Q: The target is a response regulator transcription factor from a Solirubrobacterales bacterium: MLPTVTETARIVVCEDDEPTLELLCDHLTADRFATFPAPTASDAMRLCVYNQPDLMLLDLGLPDAAGLDLLREIRNPDRTVNRIDPGLGVIIVSGRSTERDRVRGLAEGADDYVLKPFSYGELLARINSVLRRRRSSHPVVQVGEIEINDIEHTVKVSGRYLRLSMKEYALLKVLAAEPSRVFSKEELLREVWGYRSMGHTRTLEAHCSRLRRKLDPDNGRYVVNCWGVGYRLVGP

The starting nanobody is: QLQLVESGGGLVQAGGSMRLSCAASGSILFHIMGWHRQAPGKQRELVAAILLDETDYDDSVKGRFTISRDNTKNTVYLQMNSLKVEDTAVYYCARTGLAYGGKYYWGQGTQVTVSS

Predicted starting complex, target first:
Amino acid sequence: MLPTVTETARIVVCEDDEPTLELLCDHLTADRFATFPAPTASDAMRLCVYNQPDLMLLDLGLPDAAGLDLLREIRNPDRTVNRIDPGLGVIIVSGRSTERDRVRGLAEGADDYVLKPFSYGELLARINSVLRRRRSSHPVVQVGEIEINDIEHTVKVSGRYLRLSMKEYALLKVLAAEPSRVFSKEELLREVWGYRSMGHTRTLEAHCSRLRRKLDPDNGRYVVNCWGVGYRLVGP
Amino acid sequence: QLQLVESGGGLVQAGGSMRLSCAASGSILFHIMGWHRQAPGKQRELVAAILLDETDYDDSVKGRFTISRDNTKNTVYLQMNSLKVEDTAVYYCARTGLAYGGKYYWGQGTQVTVSS
């Protein structure tokens, strides 16, 4: 199942051979990725800073810099001047065939290494594997004005920090994992309180009510009671 | 903490040449390096900038000045030829990133004086 347009993965293709670059971009666009061609390391850097991509396909033989130097910069950016996600997915695509070259690329922080020549099907499978890993490890979740930082265990709404109980935080995380999805009461009780009898529905209802008021005290717009079914989190 | 140290300034006669150097204490490879200048009573202005193989120049110096870099020494150069009296200024080395509104790191500056 392909994601919606708002969930489209954004891929930088860093390759100086114009026919290869065009071919890869055409294939990836046909598979509904947002593709960004980068024939040089400077183009790739601009795209990483301006476009916040999810993944880069990196040919090591670039005209203006060694591809491994670009990888090192992506992994250790000076964030005061370059806003690059150091967890950006990187797949090296190279004609270099030695095990040493592969080990070196992976040791420098690539997520995968693909030898030329390759089939597009193989490349696509590796792209999807790296993207799945990245989605499960994203440290900050945003839903409307709500910002959840799972590393710091903090929540902000419109820049203002909220104080949530542990169960209120856990409830918010479950709802925010799939915004707009309706979670049944049984599902929420299982995910937040463990698998228990339905005798705990009053506890869930109280936590949803408190969470709703804490997120939006005036209007209660974020946590929606889907009467007869369950609850969902929406961004206004 | 990044440090930028300029050298190579001094006095030169109009029509002459001079080369400025800027040694960085850290990598310059994926950062915009630039030379700026400030004449007495004027605002500091960009003279030349370099990112990898890309260069840009102020119109007043095109064809006369050349910016270059040595990534192994983390050093940026400004070759100034056909110098004019109006090139007299304090020249500053700068490092910044690609992000809009990003922080600038500045050197202390080196005086260039062009006499007629």

How does it sit?

A: Its CDR1 lies against target Met45, Leu70 and their neighbours, CDR2 against Ser42 and Asp64, and CDR3 between the Met45–Tyr50 helical stretch and the Asp78–Asn82 loop. Numbering is sequential along each chain. All structures and binding changes here are computed predictions, not observations.

Q: What does the nanobody mutation Arg95→Asn do?

A: Arg95 forms a salt bridge with target Asp78. Replacing it is predicted to impair binding greatly, leaving no reliable pose. Asparagine may be too short to reach that loop.

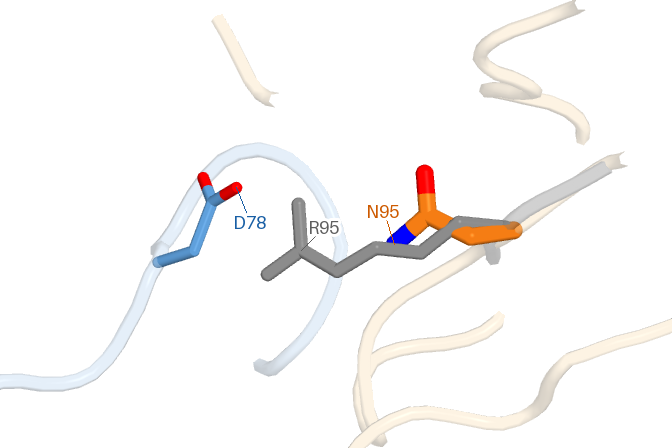
Arg95→Asn overlaid on the earlier pose near target Asp78, with the old side chain gray, the new orange and the target blue. The close-ups each come from a single predicted structure, whose polar contacts are dashed; only those that persist from model to model count as bonds in the text.

Q: And Leu98→Ile?

A: Leu98 rests against target Met45, Arg46 and Val49. The modelled interface improves, making this the incumbent, the best design so far. Isoleucine keeps those contacts, and nanobody Phe30 and Ala99 gain others, so its branching may reposition the loop.

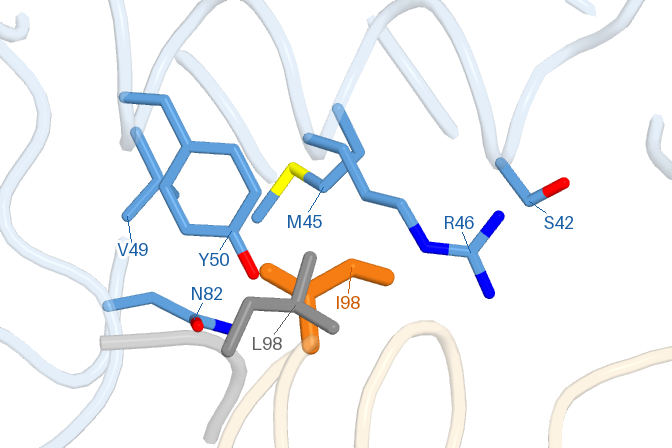
Leu98→Ile beside target Met45, Arg46 and Val49.

Q: What about Leu51→Phe, Arg95→Tyr and Gly102→Ser together?

A: Leu51 grazes target Ser42 and Arg46, Arg95 pairs with Asp78, and Gly102 has no steady partner. The trio is predicted to improve binding greatly and is carried forward. Phe51 covers target Ser42, Met45 and Arg46, while Tyr95 leans on Val81, which Ser102 brushes. The rings probably add packing, though this trial cannot divide the credit.

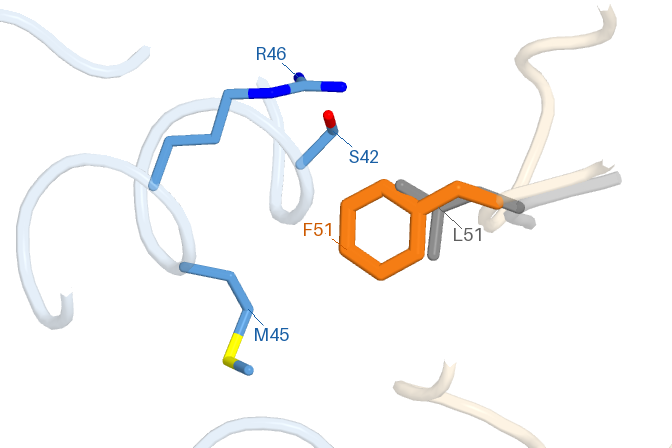
Leu51→Phe beside target Ser42, Met45 and Arg46.

Q: How does Ile98→Val fare?

A: Ile98 contacts target Met45, Arg46, Val49 and Asn82. Predicted binding is essentially unchanged, so the incumbent stays. Valine packs against only Arg46 and Val49, but its similar branching and retained backbone hydrogen bond to Asn82 may suffice.

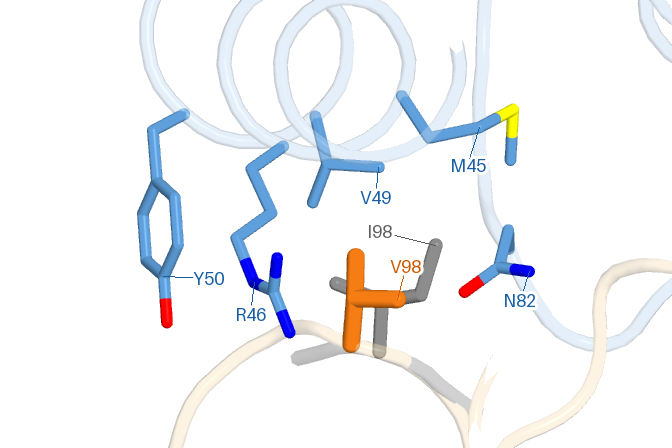
Ile98→Val beside target Arg46, Val49 and Asn82.

Q: And Glu54→Asp, Tyr95→His and Ile98→His?

A: Glu54 bonds to target Ser42 and Arg46, Tyr95 meets Val81, and Ile98 sits against Val49 and its neighbours. The modelled interface deteriorates sharply, with no dependable pose. A shorter acid and more polar side chains could each contribute.

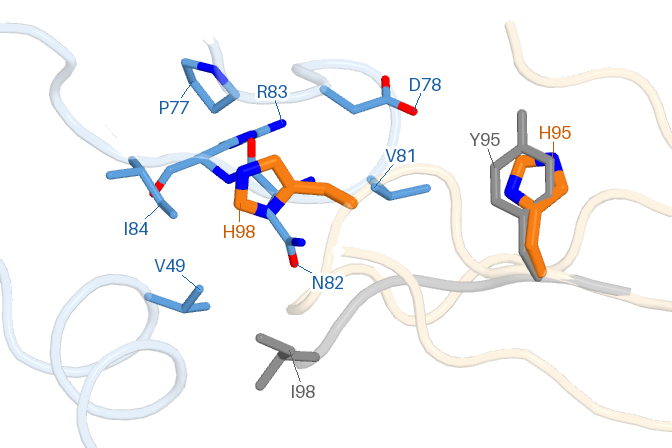
Ile98→His and Tyr95→His overlaid on the earlier pose near target Val49 and Val81.

Q: What of Phe30→Glu, Phe51→Met and Tyr105→Leu?

A: Phe30 touches target Met45, Ala65, Asp69, Leu70 and Glu73. Phe51 shares Met45, and Tyr105 contacts Thr80 and Val81. These mutations are predicted to impair binding severely, and no clear pose emerges. One suspect is glutamate entering a hydrophobic patch bordered by acids.

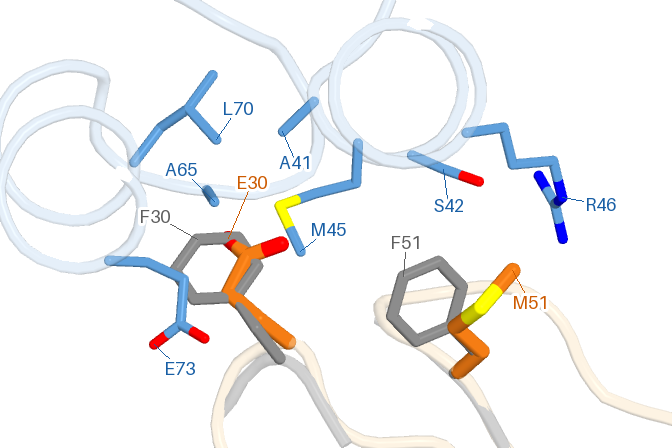
Phe30→Glu and Phe51→Met overlaid on the earlier pose near target Met45 and Leu70.

Q: What does Leu52→Thr do?

A: Leu52 lies against target Ala41, Ser42 and Asp64. Here the modelled interface deteriorates. Threonine gains a hydrogen bond to Asp64 but loses Ala41, suggesting that nonpolar packing matters more.

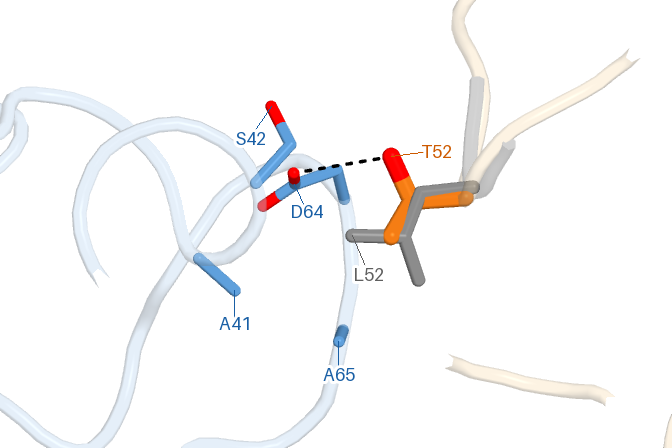
Leu52→Thr beside target Ala41, Ser42 and Asp64.

Q: And Leu29→Lys, Phe30→Lys and Ile98→Met?

A: Leu29 and Phe30 both touch target Asp69, while Ile98 meets the Val49 helix. The combination is predicted to impair binding greatly, with no trustworthy pose. Nearby acids apparently cannot compensate for lost hydrophobic packing.

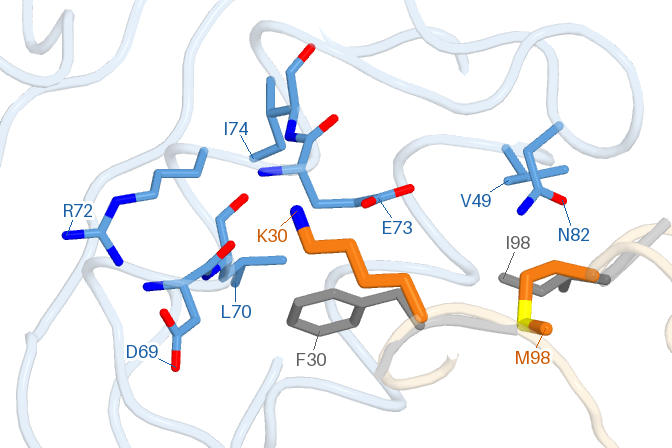
Phe30→Lys and Ile98→Met overlaid on the earlier pose near target Glu73 and Val49.

Q: What about Phe30→Ile?

A: Phe30 occupies the patch around target Met45 and Leu70. The modelled interface deteriorates severely, and the nanobody's placement becomes uncertain. Hydrophobicity alone seems insufficient without the ring's breadth.

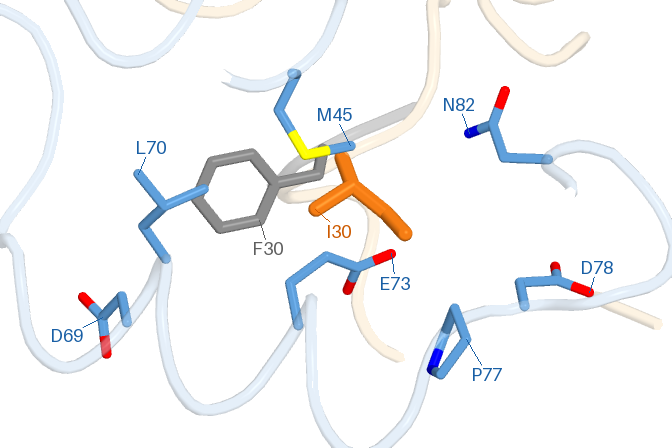
Phe30→Ile overlaid on the earlier pose near target Met45 and Leu70.

Q: And Asp53→His?

A: Asp53 sits against target Asp64. The mutation is predicted to improve binding and joins the incumbent. Histidine touches the same residue, so the gain plausibly comes from removing one of two adjacent negative charges.

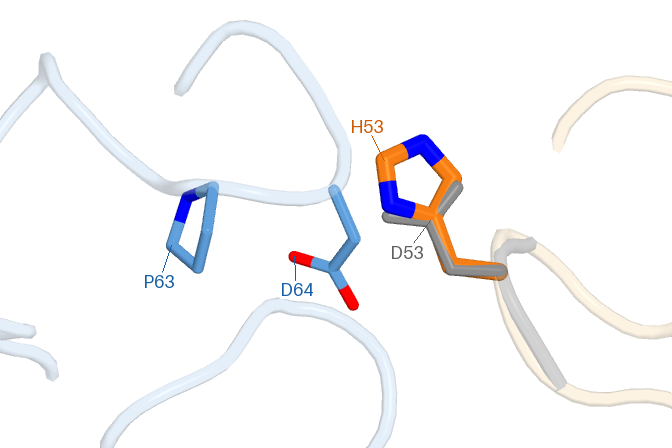
Asp53→His near target Pro63 and Asp64, with the old binder overlaid on the new pose.

Q: How do Phe30→Ile, Leu52→Asn and Tyr95→Asn fare?

A: The old residues' target partners include Leu70, Ala41 and Val81, respectively. The modelled interface deteriorates greatly, leaving no reliable pose. Phe30→Ile does that alone, so the others' effects are unclear.

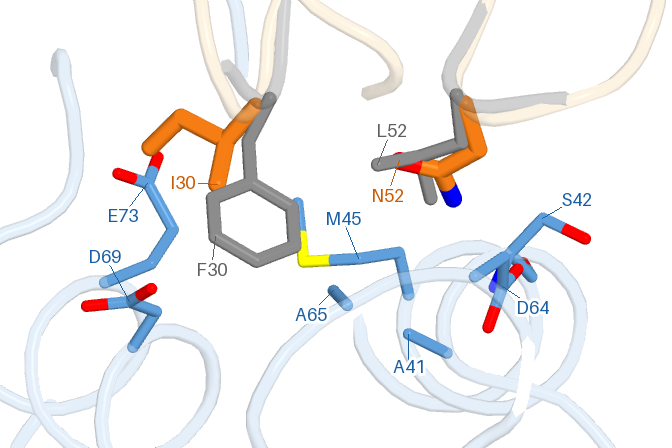
Phe30→Ile and Leu52→Asn overlaid on the earlier pose near target Met45 and Ala41.

Q: What of Gly97→Asp, Ile98→Leu and Tyr100→Gly?

A: Gly97 skims target Val81 and Asn82, while the Ile98 and Tyr100 backbones hydrogen-bond to target Tyr50. This set is predicted to impair binding sharply. Asp97 only grazes Val81, Leu98 loses Arg46 and Asn82, and Gly100 has no steady partner, perhaps because CDR3 changes shape.

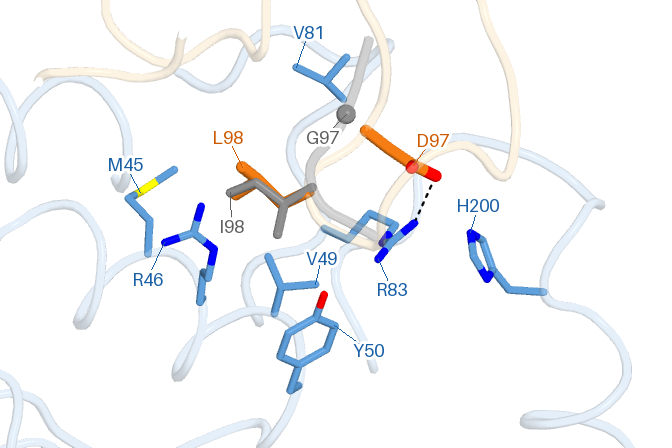
Ile98→Leu and Gly97→Asp beside target Met45, Val49 and Val81.

Q: And His31→Tyr, Gly97→Phe and Ile98→Met?

A: His31 hydrogen-bonds to target Asp78, Gly97 lies near Val81, and Ile98's backbone bonds to Tyr50 and Asn82. The modelled interface deteriorates greatly. Both new rings reach target Val81 and Met98 meets Arg46 and Tyr50, but the pose shifts and those bonds vanish, possibly through crowding.

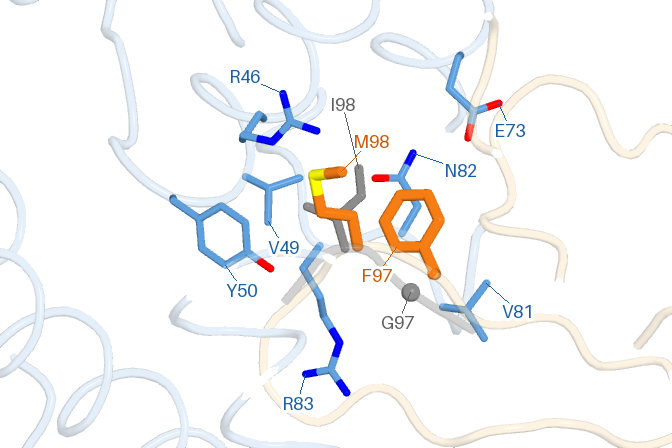
Ile98→Met and Gly97→Phe near target Tyr50 and Val81, with the old binder overlaid on the new pose.

Q: What does Gly97→Val do?

A: Gly97 only brushes target Val81 and Asn82. Valine is predicted to impair binding severely. It scarcely reaches target Thr80, and nanobody His31 loses Asp78. The loop may need glycine's small size or flexibility.

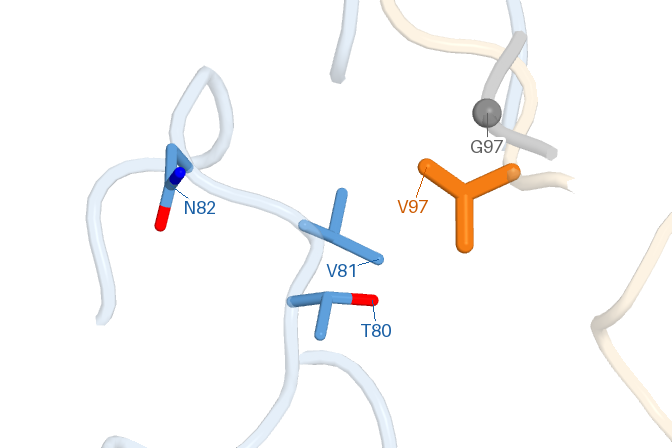
Gly97→Val beside target Thr80, Val81 and Asn82.

Q: What about Tyr95→Arg?

A: Tyr95 rests on target Val81. With arginine back, the modelled interface deteriorates sharply. The salt bridge to target Asp78 returns, but nanobody Ile98 loses some packing and Tyr105 its hydrogen bond. Tyrosine seems to seat CDR3 better.

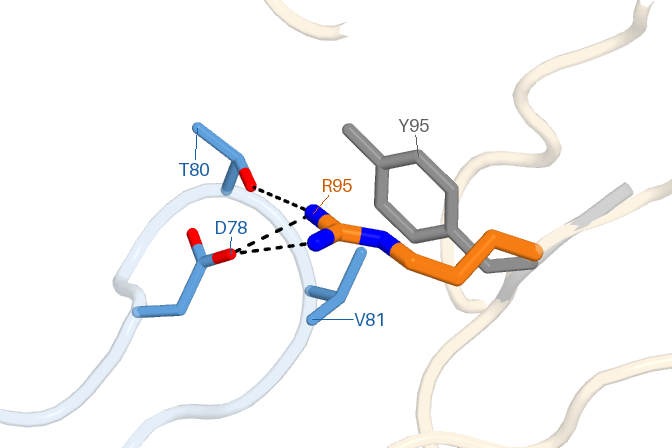
Tyr95→Arg beside target Asp78, Thr80 and Val81.

Q: And Leu52→Tyr?

A: Leu52 contacts target Ala41, Ser42 and Asp64. The swap is predicted to impair binding greatly. Tyrosine adds target Ala65, but nanobody Phe30 loses Ala65 and Asp69, suggesting that the larger side chain displaces it.

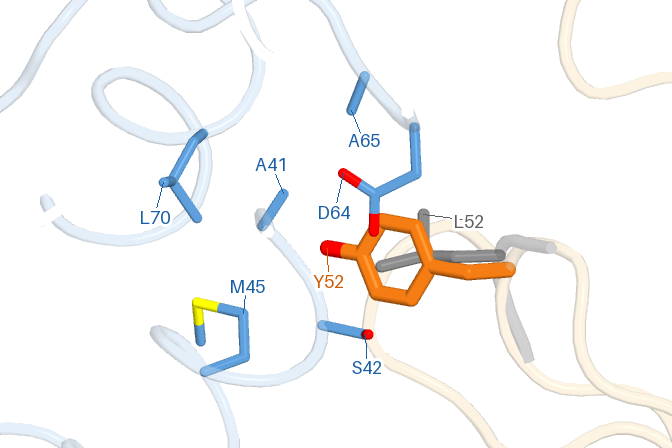
Leu52→Tyr beside target Ala41, Asp64 and Ala65.

Q: How does Phe51→Asp fare?

A: Phe51 covers target Ser42, Met45 and Arg46. The modelled interface deteriorates severely. Aspartate hardly reaches Arg46, so opposite charge appears a poor substitute for the ring's packing.

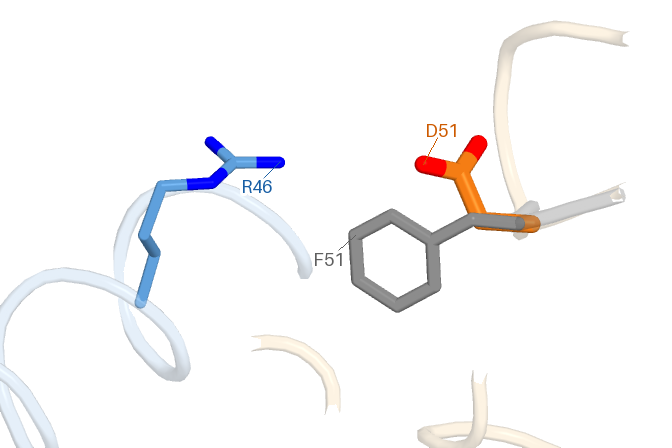
Phe51→Asp near target Arg46, with the old binder overlaid on the new pose.

Q: Which design is best overall?

A: The incumbent carrying Leu51→Phe, Asp53→His, Arg95→Tyr, Leu98→Ile and Gly102→Ser, which together are predicted to improve binding greatly over the start: QLQLVESGGGLVQAGGSMRLSCAASGSILFHIMGWHRQAPGKQRELVAAIFLHETDYDDSVKGRFTISRDNTKNTVYLQMNSLKVEDTAVYYCAYTGIAYGSKYYWGQGTQVTVSS

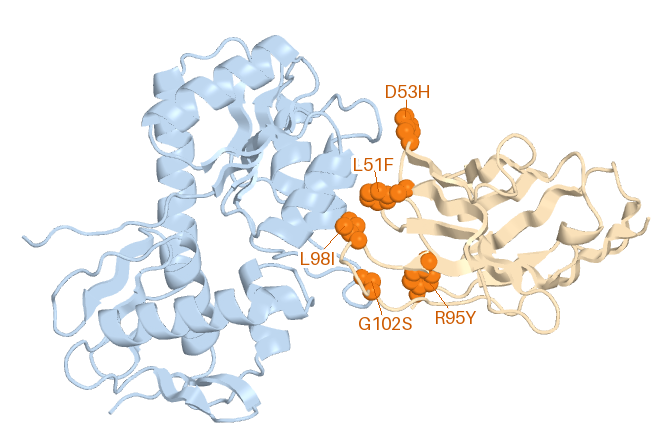
The final complex, with the target pale blue, the binder pale orange and side chains that differ from the start as orange spheres.

Q: What does this target want from a binder?

A: The predictions favor hydrophobic packing around target Met45, supplied by aromatic rings at nanobody positions 30 and 51 and isoleucine at 98, where valine does about as well. They also favor a medium-sized nonpolar leucine at 52, glycine at 97, tyrosine at 95 against target Val81, and histidine over aspartate at 53 beside target Asp64. Nanobody His31, Glu54 and Tyr105 add polar contacts, though none is tested alone.

They disfavor losing the ring at 30, short polar residues at 51, 52 or 95, and extra bulk at 52 or 97. A new hydrogen bond or salt bridge does not appear to repay lost packing here.